# Design review: an antibody Fv against ClpS

The target is the ATP-dependent Clp protease adapter protein ClpS from Pseudomonas syringae pv. tomato.

Target sequence: MHAFSKIRLTFNQDGPQSHEDDSAGIAVQDAKPTLQAPPMYKVVLFNDDYTPMDFVVEVLEVFFNLNRELATKVMLAVHTEGRAVCGLFTRDIAETKAAQVNQYARESQHPLLCEIEKDG

Starting Fv, numbered sequentially along each chain: VH: QVQLVQSGAEVKKPGSSVKVSCKASGYSFDEVFMSWVRQAPGQGLEYLGIIVPLLDKTNYNEKFKGRVTITADKSTSTAYMELSSLRSEDTAVYYCARQLPFESSDDDDGFVWGQGTMVTVSS VL: DVVMTQSPLSLPVTLGQPASISCRSSQSLLYSNGKNSLYWFQQRPGQSPRRLIYEGSNRASGVPDRFSGSGSGTDFTLKISRVEAEDVGVYYCMQFPKFRLTFGQGTKLEIK

A model of the two together, with the target as the first chain:
């Protein structure tokens, strides 16, 4: 999973970013940058007795952009350990990934469960 | 075409150890289950343990836990089973088997047996 | 562990007649896509086991169409529509990978 630890902060991306500054009344000025990584969240898949292994591989390829070899490794870890981390993301991305996986699983009539956990 | 070739027959004394090899060819060794099964003369098939070579993760039949060690060498596509503290009742044919995690309609090699290795334990 | 129970354990059959072997598992082998984690193997005298049926009902390559698997969940059947002399041997059901690998006791098929 080390590949995901290299996701850089995208503070220079031209995303639609707005800072709602609710601290103006008490605040020290917007501070000089201090390099502090945002809180990260693990996205975790859990084993069950019903979801077929090839569906789990598909989920990993589609929603986590893993190649076949790495997706198979993670699927086997889910099977053998009961759970495995699929990726590490900021909170909002992790929540979106878990929701998408759960929705896709239910639409495909599989009980596969995906949740997030704070890293650290 | 997947083929599993096991090491040759062995004759062992009680109290010693045996290590049987199982070399896979014709398929990727990493993304499989490799299991070991034995068959005593005139008896049924008995599961010993399994390895997932990609994860280097093993699971053993509790009956043999403590005496059996299963390993894999990915660079040579070879799995090994070592059974220690041998007794006469360990006399059996030992098989390796390889299974894909899931099968497709185009893959007839989803489960393959090795040819077996006779291990005879006698004084 | 899931217990796999075969019946009968001994099956004498007249050449050319049908044969049927039952396998029952202590837990359901059914995945949510409708496939079962069940295999049937044939072991001829002096040989390694050979795969006959996978996923409960799919015939392996090279297996004659007189062999068929049926059933789902906990109850499975292997049928041979017309037994031939080459069918002598021991037949095993097995489940894996849904649970830890377990075998049935084996059914010895003989020509009477």

All structures and effects described here come from computational prediction, not from measurement.

## The helical face around target Leu76

Changing VH proline 101 to isoleucine, in CDR-H3, is predicted to help binding greatly. The proline rests against target Met75 and Leu76, while the isoleucine keeps only Leu76. Around it, VH Leu54 reaches target Leu76, VH Phe102 reaches target Thr72, and VH Glu31 trades Thr72 for a salt bridge with target Arg68. Removing proline's backbone constraint may let the loops settle better against the helix. This variant becomes the reference, the design on which further substitutions are made.

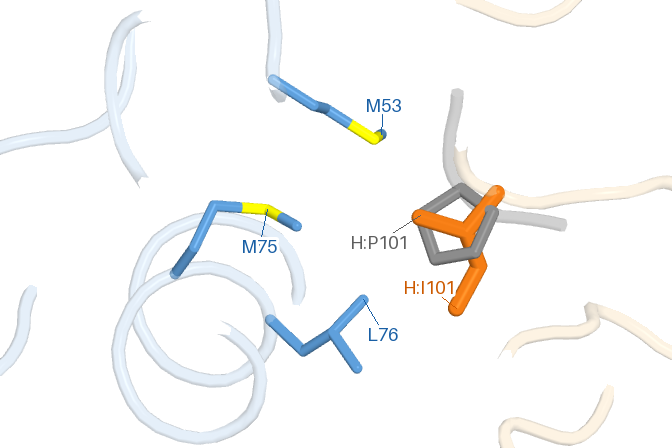
VH proline 101 to isoleucine beside target Met53, Met75 and Leu76, with the old side chain gray, the new one orange and target residues blue. Only one of the repeated predictions is pictured each time, with dashes for its possible hydrogen bonds; the discussion ignores those that don't recur across predictions.

The variant combining VH leucine 55 to alanine, VH lysine 57 to phenylalanine and VL tyrosine 31 to asparagine is expected to bind about as tightly as the reference. In CDR-H2, Ala55 keeps target Lys73 but loses Leu76 and Ala77. VH Phe57 gives up the salt bridge to target Glu81 and picks up Leu76, perhaps replacing some of the lost hydrophobic contact. In CDR-L1, Asn31 only grazes target Asp49 and Tyr50, where the tyrosine packed. The reference stands.

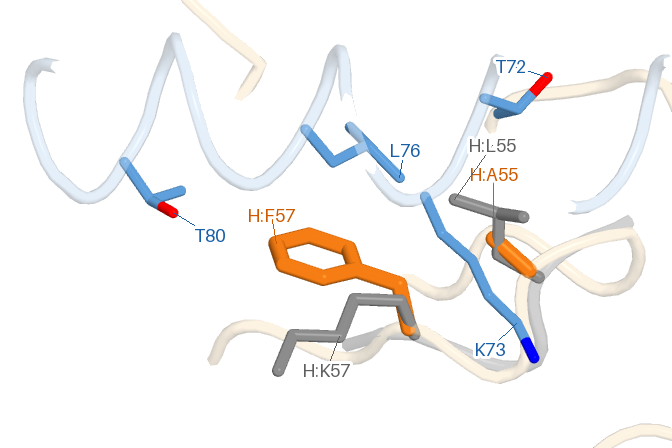
VH leucine 55 to alanine and lysine 57 to phenylalanine near target Thr72, Lys73, Leu76 and Thr80, with the old binder overlaid on the new pose.

## The target's Tyr50 loop and neighboring helices

With VH phenylalanine 29 to leucine, VL proline 97 to leucine and VL arginine 100 to lysine, predicted binding goes up. In CDR-L3, Pro97 only brushes target Asp49 and His79, whereas Leu97 packs against Asp49 and Tyr50. VL Gln27 and the VL Ser28 backbone gain hydrogen bonds to target Tyr50, although VH Glu31 and Phe102 lose target Arg68. VH position 29 and VL position 100 make no steady contact before or after. A closer fit to the loop may explain the gain, but no single substitution can be credited. All three enter the reference.

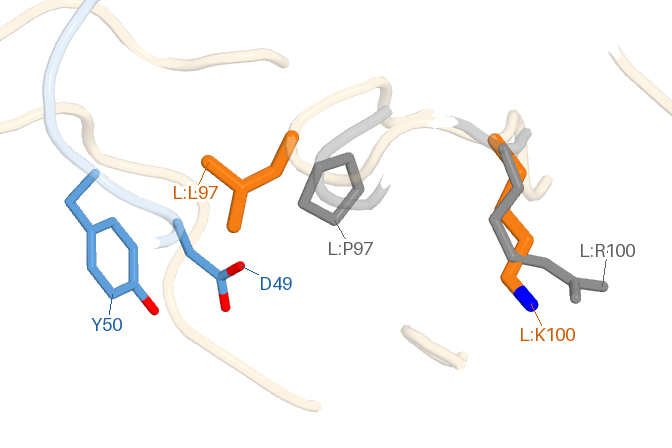
VL proline 97 to leucine and arginine 100 to lysine, with target Asp49 and Tyr50.

For VH phenylalanine 33 to tyrosine, in CDR-H1, the computed binding outlook is strongly negative. The phenylalanine spans target Met53 and Leu76. The tyrosine keeps only Leu76, and VH Val52 loses its own contact with that residue. The added hydroxyl probably crowds a snug, nonpolar site, so Phe33 stays.

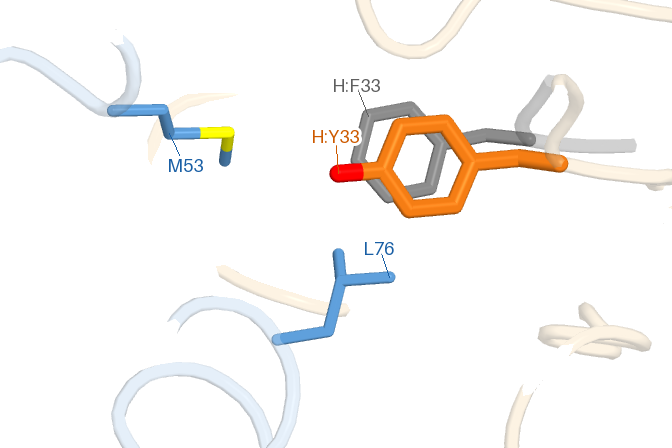
VH phenylalanine 33 to tyrosine, with target Met53 and Leu76.

The variant with VH leucine 55 to alanine, VH isoleucine 101 to phenylalanine and VL lysine 98 to glycine looks like a large step backward in the prediction. VH Ala55 loses target Lys73 and Ala77. VL Gly98 replaces a salt bridge to target Asp49 with a backbone hydrogen bond to His79. VH Phe101 adds target Met53 and Thr72, but VH Phe33 loses target Leu76 and VH Phe102 loses target Val57 and Thr72. The cost cannot be divided among the substitutions, and none is kept.

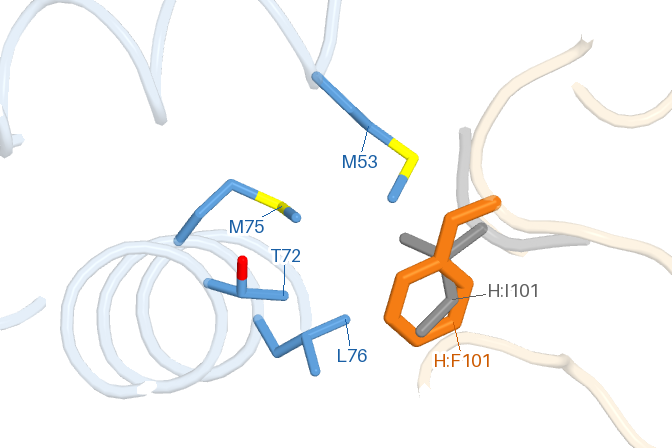
VH isoleucine 101 to phenylalanine, with target Met53, Thr72, Met75 and Leu76.

## The target helix from Lys73 to Glu81

Changing VH leucine 55 to tryptophan is predicted to hurt binding severely. The leucine lies across target Lys73, Leu76 and Ala77. With tryptophan, the Fv cannot be placed reliably, so there are no new contacts to interpret. The indole may simply be too bulky here, and Leu55 stays.

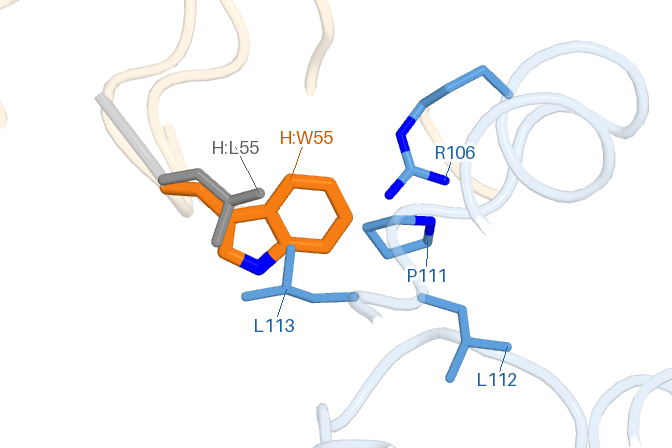
VH leucine 55 to tryptophan with target Arg106, Pro111, Leu112 and Leu113, the old binder overlaid on the new pose.

The VL phenylalanine 99 to glutamine variant is modelled as binding about as tightly as the reference. This CDR-L3 ring contacts target His79 and Thr80. Glutamine loses Thr80 but stays against His79 and hydrogen bonds to it, suggesting that the site does not need an aromatic residue. The substitution is not carried forward.

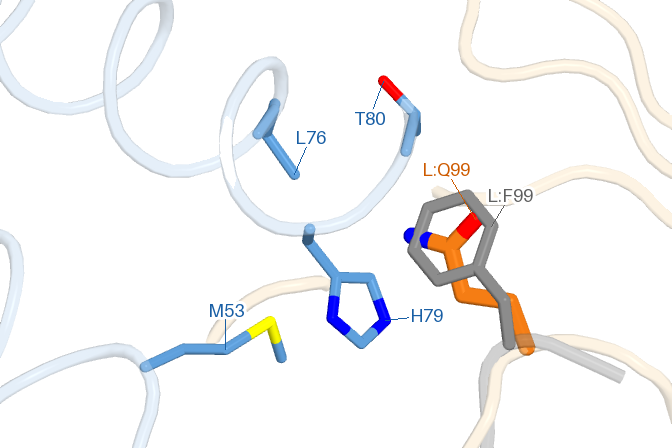
VL phenylalanine 99 to glutamine, with target Met53, Leu76, His79 and Thr80.

With VH lysine 57 to phenylalanine, VL tyrosine 31 to lysine and VL lysine 98 to threonine, predicted binding goes down sharply. In the reference, the two lysines pair with target Glu81 and Asp49 respectively, and the tyrosine lies against target Tyr50. The variant's pose is too uncertain to read. Removing both charge pairs may contribute, but so may the new lysine. The reference is unchanged.

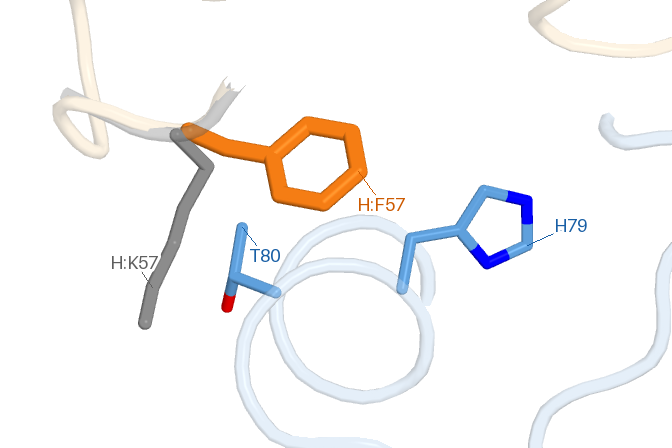
VH lysine 57 to phenylalanine near target His79 and Thr80, with the old binder overlaid on the new pose.

For VH leucine 55 to isoleucine, VH isoleucine 101 to phenylalanine and VL leucine 97 to proline, the computed binding outlook is neutral. VH Ile55 holds target Lys73 and Leu76 but loses Ala77, while VH Phe101 adds target Thr72. With the proline restored, the hydrogen bonds from VL Gln27 and Ser28 to target Tyr50 disappear. Gains and losses may cancel, and Phe101 appears tolerable in this company. Nothing is adopted.

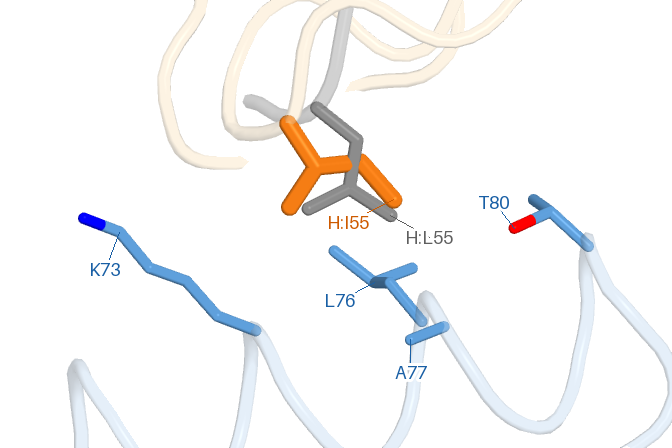
VH leucine 55 to isoleucine, with target Lys73, Leu76, Ala77 and Thr80.

The VH leucine 54 to aspartate variant looks like a step backward in predicted binding. This CDR-H2 leucine covers target Lys73 and Leu76. Aspartate keeps only Leu76 and forms no salt bridge with Lys73, while neighboring VH Leu55 loses target Ala77. The patch seems to suit a nonpolar side chain better than a carboxylate, which is costly to strip of water. Leu54 stays.

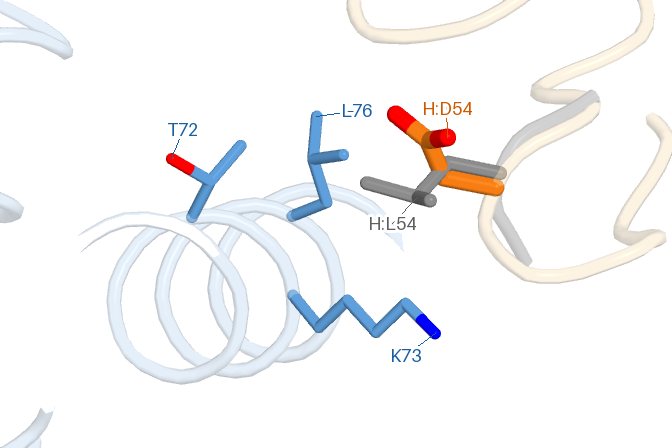
VH leucine 54 to aspartate, with target Thr72, Lys73 and Leu76.

Changing VH lysine 57 to tyrosine is predicted to hurt binding. The salt bridge to target Glu81 gives way to contacts with target Met1, Ala3 and Thr80. Meanwhile, VH Phe33 loses target Met53, and VH Val52 and Leu54 lose target Leu76. Because phenylalanine here is tolerated in one earlier combination, the disturbed packing may matter as much as the missing charge. Lys57 is retained.

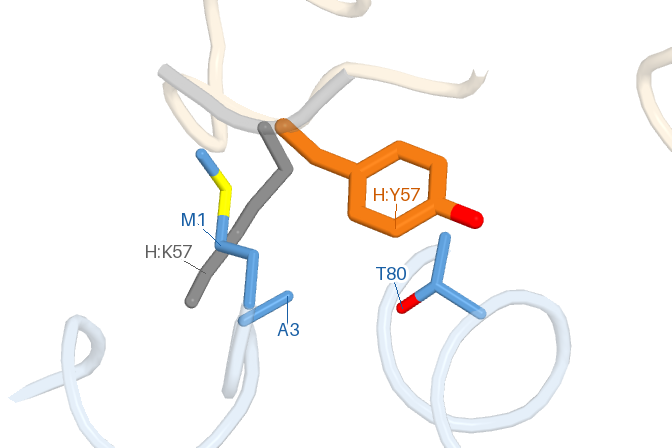
VH lysine 57 to tyrosine near target Met1, Ala3 and Thr80, with the old binder overlaid on the new pose.

## Around target Asp49, Met53 and His79

The VL glutamine 27 to valine variant is expected to bind about as tightly as the reference. This CDR-L1 glutamine hydrogen bonds to target Asp49 and Tyr50, whereas valine makes no lasting contact. Those bonds may add little because water can satisfy the same groups. The reference stands.

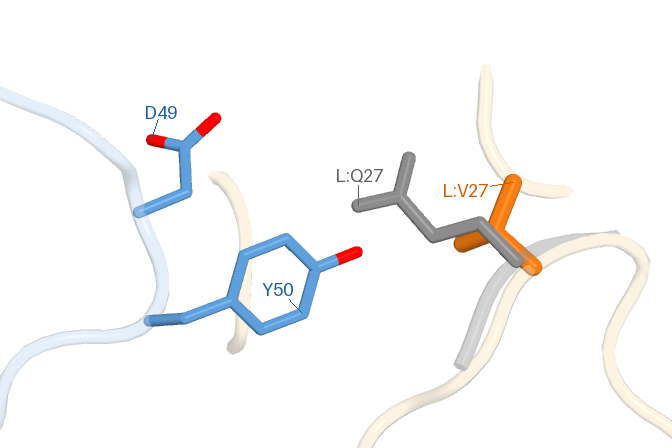
VL glutamine 27 to valine, with target Asp49 and Tyr50.

With VL phenylalanine 99 to isoleucine, predicted binding goes up slightly. Isoleucine only skims target His79 and Thr80, where the ring packed, but VH Phe33 now reaches target His79. The smaller side chain may leave room for that neighboring contact. This variant becomes the reference.

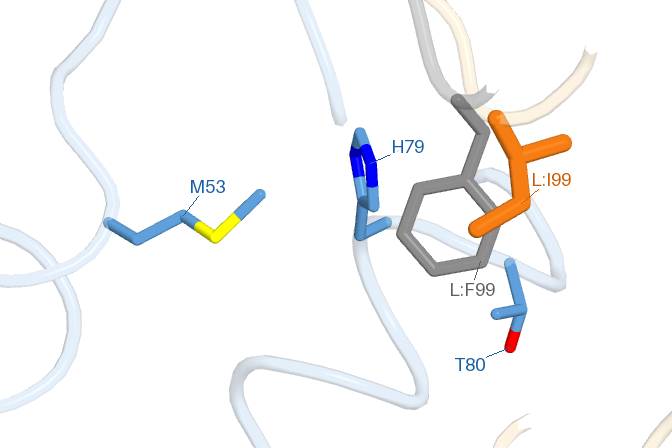
VL phenylalanine 99 to isoleucine, with target Met53, His79 and Thr80.

For VH glutamine 99 to arginine, in CDR-H3, the computed binding outlook is neutral. Glutamine has no steady contact, and the longer arginine just grazes target Met53 without finding a charged partner on the target. VL Ile99 settles against target His79, with no evident benefit. The substitution is not kept.

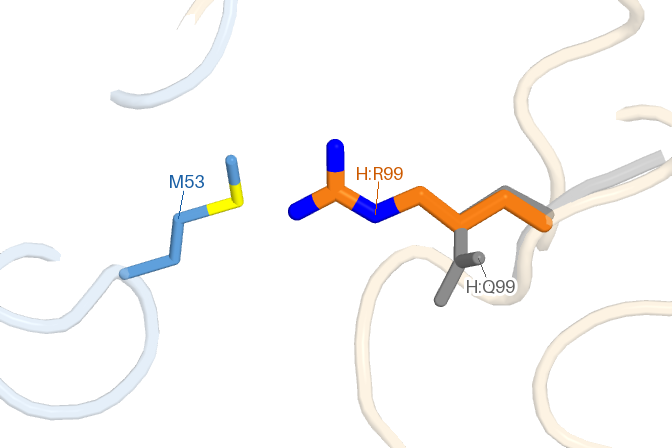
VH glutamine 99 to arginine, with target Met53.

The variant with VH phenylalanine 33 to isoleucine, VH leucine 55 to glutamine and VL lysine 98 to histidine looks like a major setback in the prediction. The pose shifts, with VH Ile33 losing target Met53 and His79 and VH Gln55 losing target Leu76 and Ala77. The glutamine hydrogen bonds to the target Lys73 backbone. VL His98 exchanges the salt bridge to target Asp49 for packing and for hydrogen bonds to target His79 and the Asp48 backbone. These polar contacts apparently cannot make up for the losses, though no substitution is isolated. None is adopted.

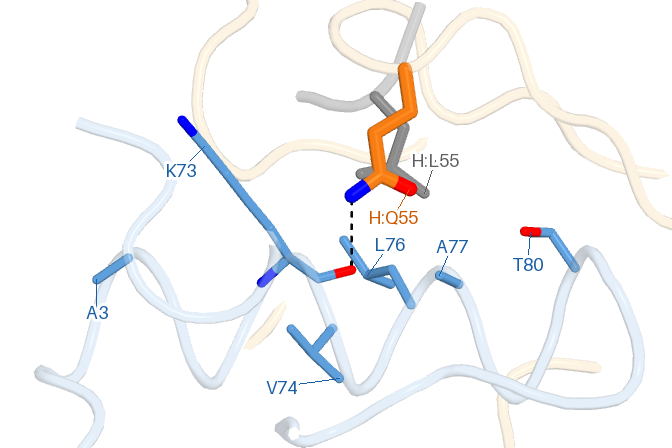
VH leucine 55 to glutamine, with target Ala3, Lys73, Val74, Leu76, Ala77 and Thr80.

Changing VH phenylalanine 102 to tyrosine, VL serine 32 to leucine and VL lysine 98 to threonine is predicted to hurt binding. The Fv moves again. VH Tyr102 leaves target Met53, Asp54, Val57 and Met75 and rests on Glu69 and Thr72. VL Leu32 loses the serine's hydrogen bonds to target Tyr50 and His110, landing on Asp54, Phe55 and Glu58. VL Thr98 touches target Tyr50 instead of pairing with Asp49. Any of the three could drive the shift, and the reference stands.

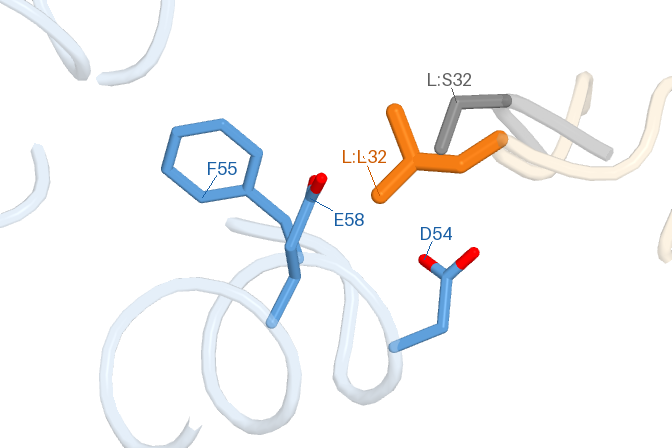
VL serine 32 to leucine near target Asp54, Phe55 and Glu58, with the old binder overlaid on the new pose.

## The whole interface

The best design carries VH phenylalanine 29 to leucine and proline 101 to isoleucine, plus VL proline 97 to leucine, phenylalanine 99 to isoleucine and arginine 100 to lysine. It is predicted to bind far better than the starting Fv, and its interface is modelled with confidence.

Final sequence: VH: QVQLVQSGAEVKKPGSSVKVSCKASGYSLDEVFMSWVRQAPGQGLEYLGIIVPLLDKTNYNEKFKGRVTITADKSTSTAYMELSSLRSEDTAVYYCARQLIFESSDDDDGFVWGQGTMVTVSS VL: DVVMTQSPLSLPVTLGQPASISCRSSQSLLYSNGKNSLYWFQQRPGQSPRRLIYEGSNRASGVPDRFSGSGSGTDFTLKISRVEAEDVGVYYCMQFLKIKLTFGQGTKLEIK

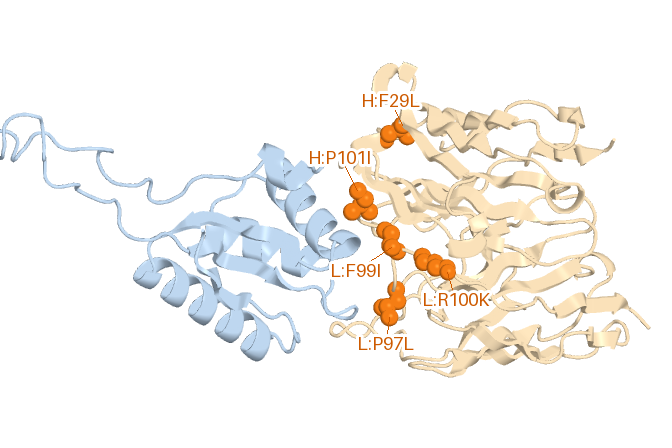
The final complex, with the target pale blue, the binder pale orange and side chains that differ from the start as orange spheres.

On the helical face, the predictions favor close-fitting hydrophobic side chains around target Leu76 and Met53. VH Phe33, Val52, Leu54, Leu55, Ile101 and Phe102 supply them, and isoleucine in place of proline at 101 gives the clearest single gain. VH position 55 tolerates alanine or isoleucine in some combinations, without improvement.

At the target's Tyr50 loop, the favored design has VL Leu97 for packing and a small, polar VL Ser32 for hydrogen bonds. It also keeps positive charges at VL Lys98 and VH Lys57, opposite target Asp49 and Glu81. Every variant replacing VL Lys98 fares worse, although the evidence for these three VL positions comes only from combined substitutions. VL positions 27 and 99 and VH position 99 are more permissive, with a slight preference for isoleucine at VL 99.

The predictions argue against tyrosine at VH 33 or 57, aspartate at VH 54 and tryptophan at VH 55. More broadly, they favor preserving the nonpolar fit around target Met53 and Leu76 over trading it for new hydrogen bonds.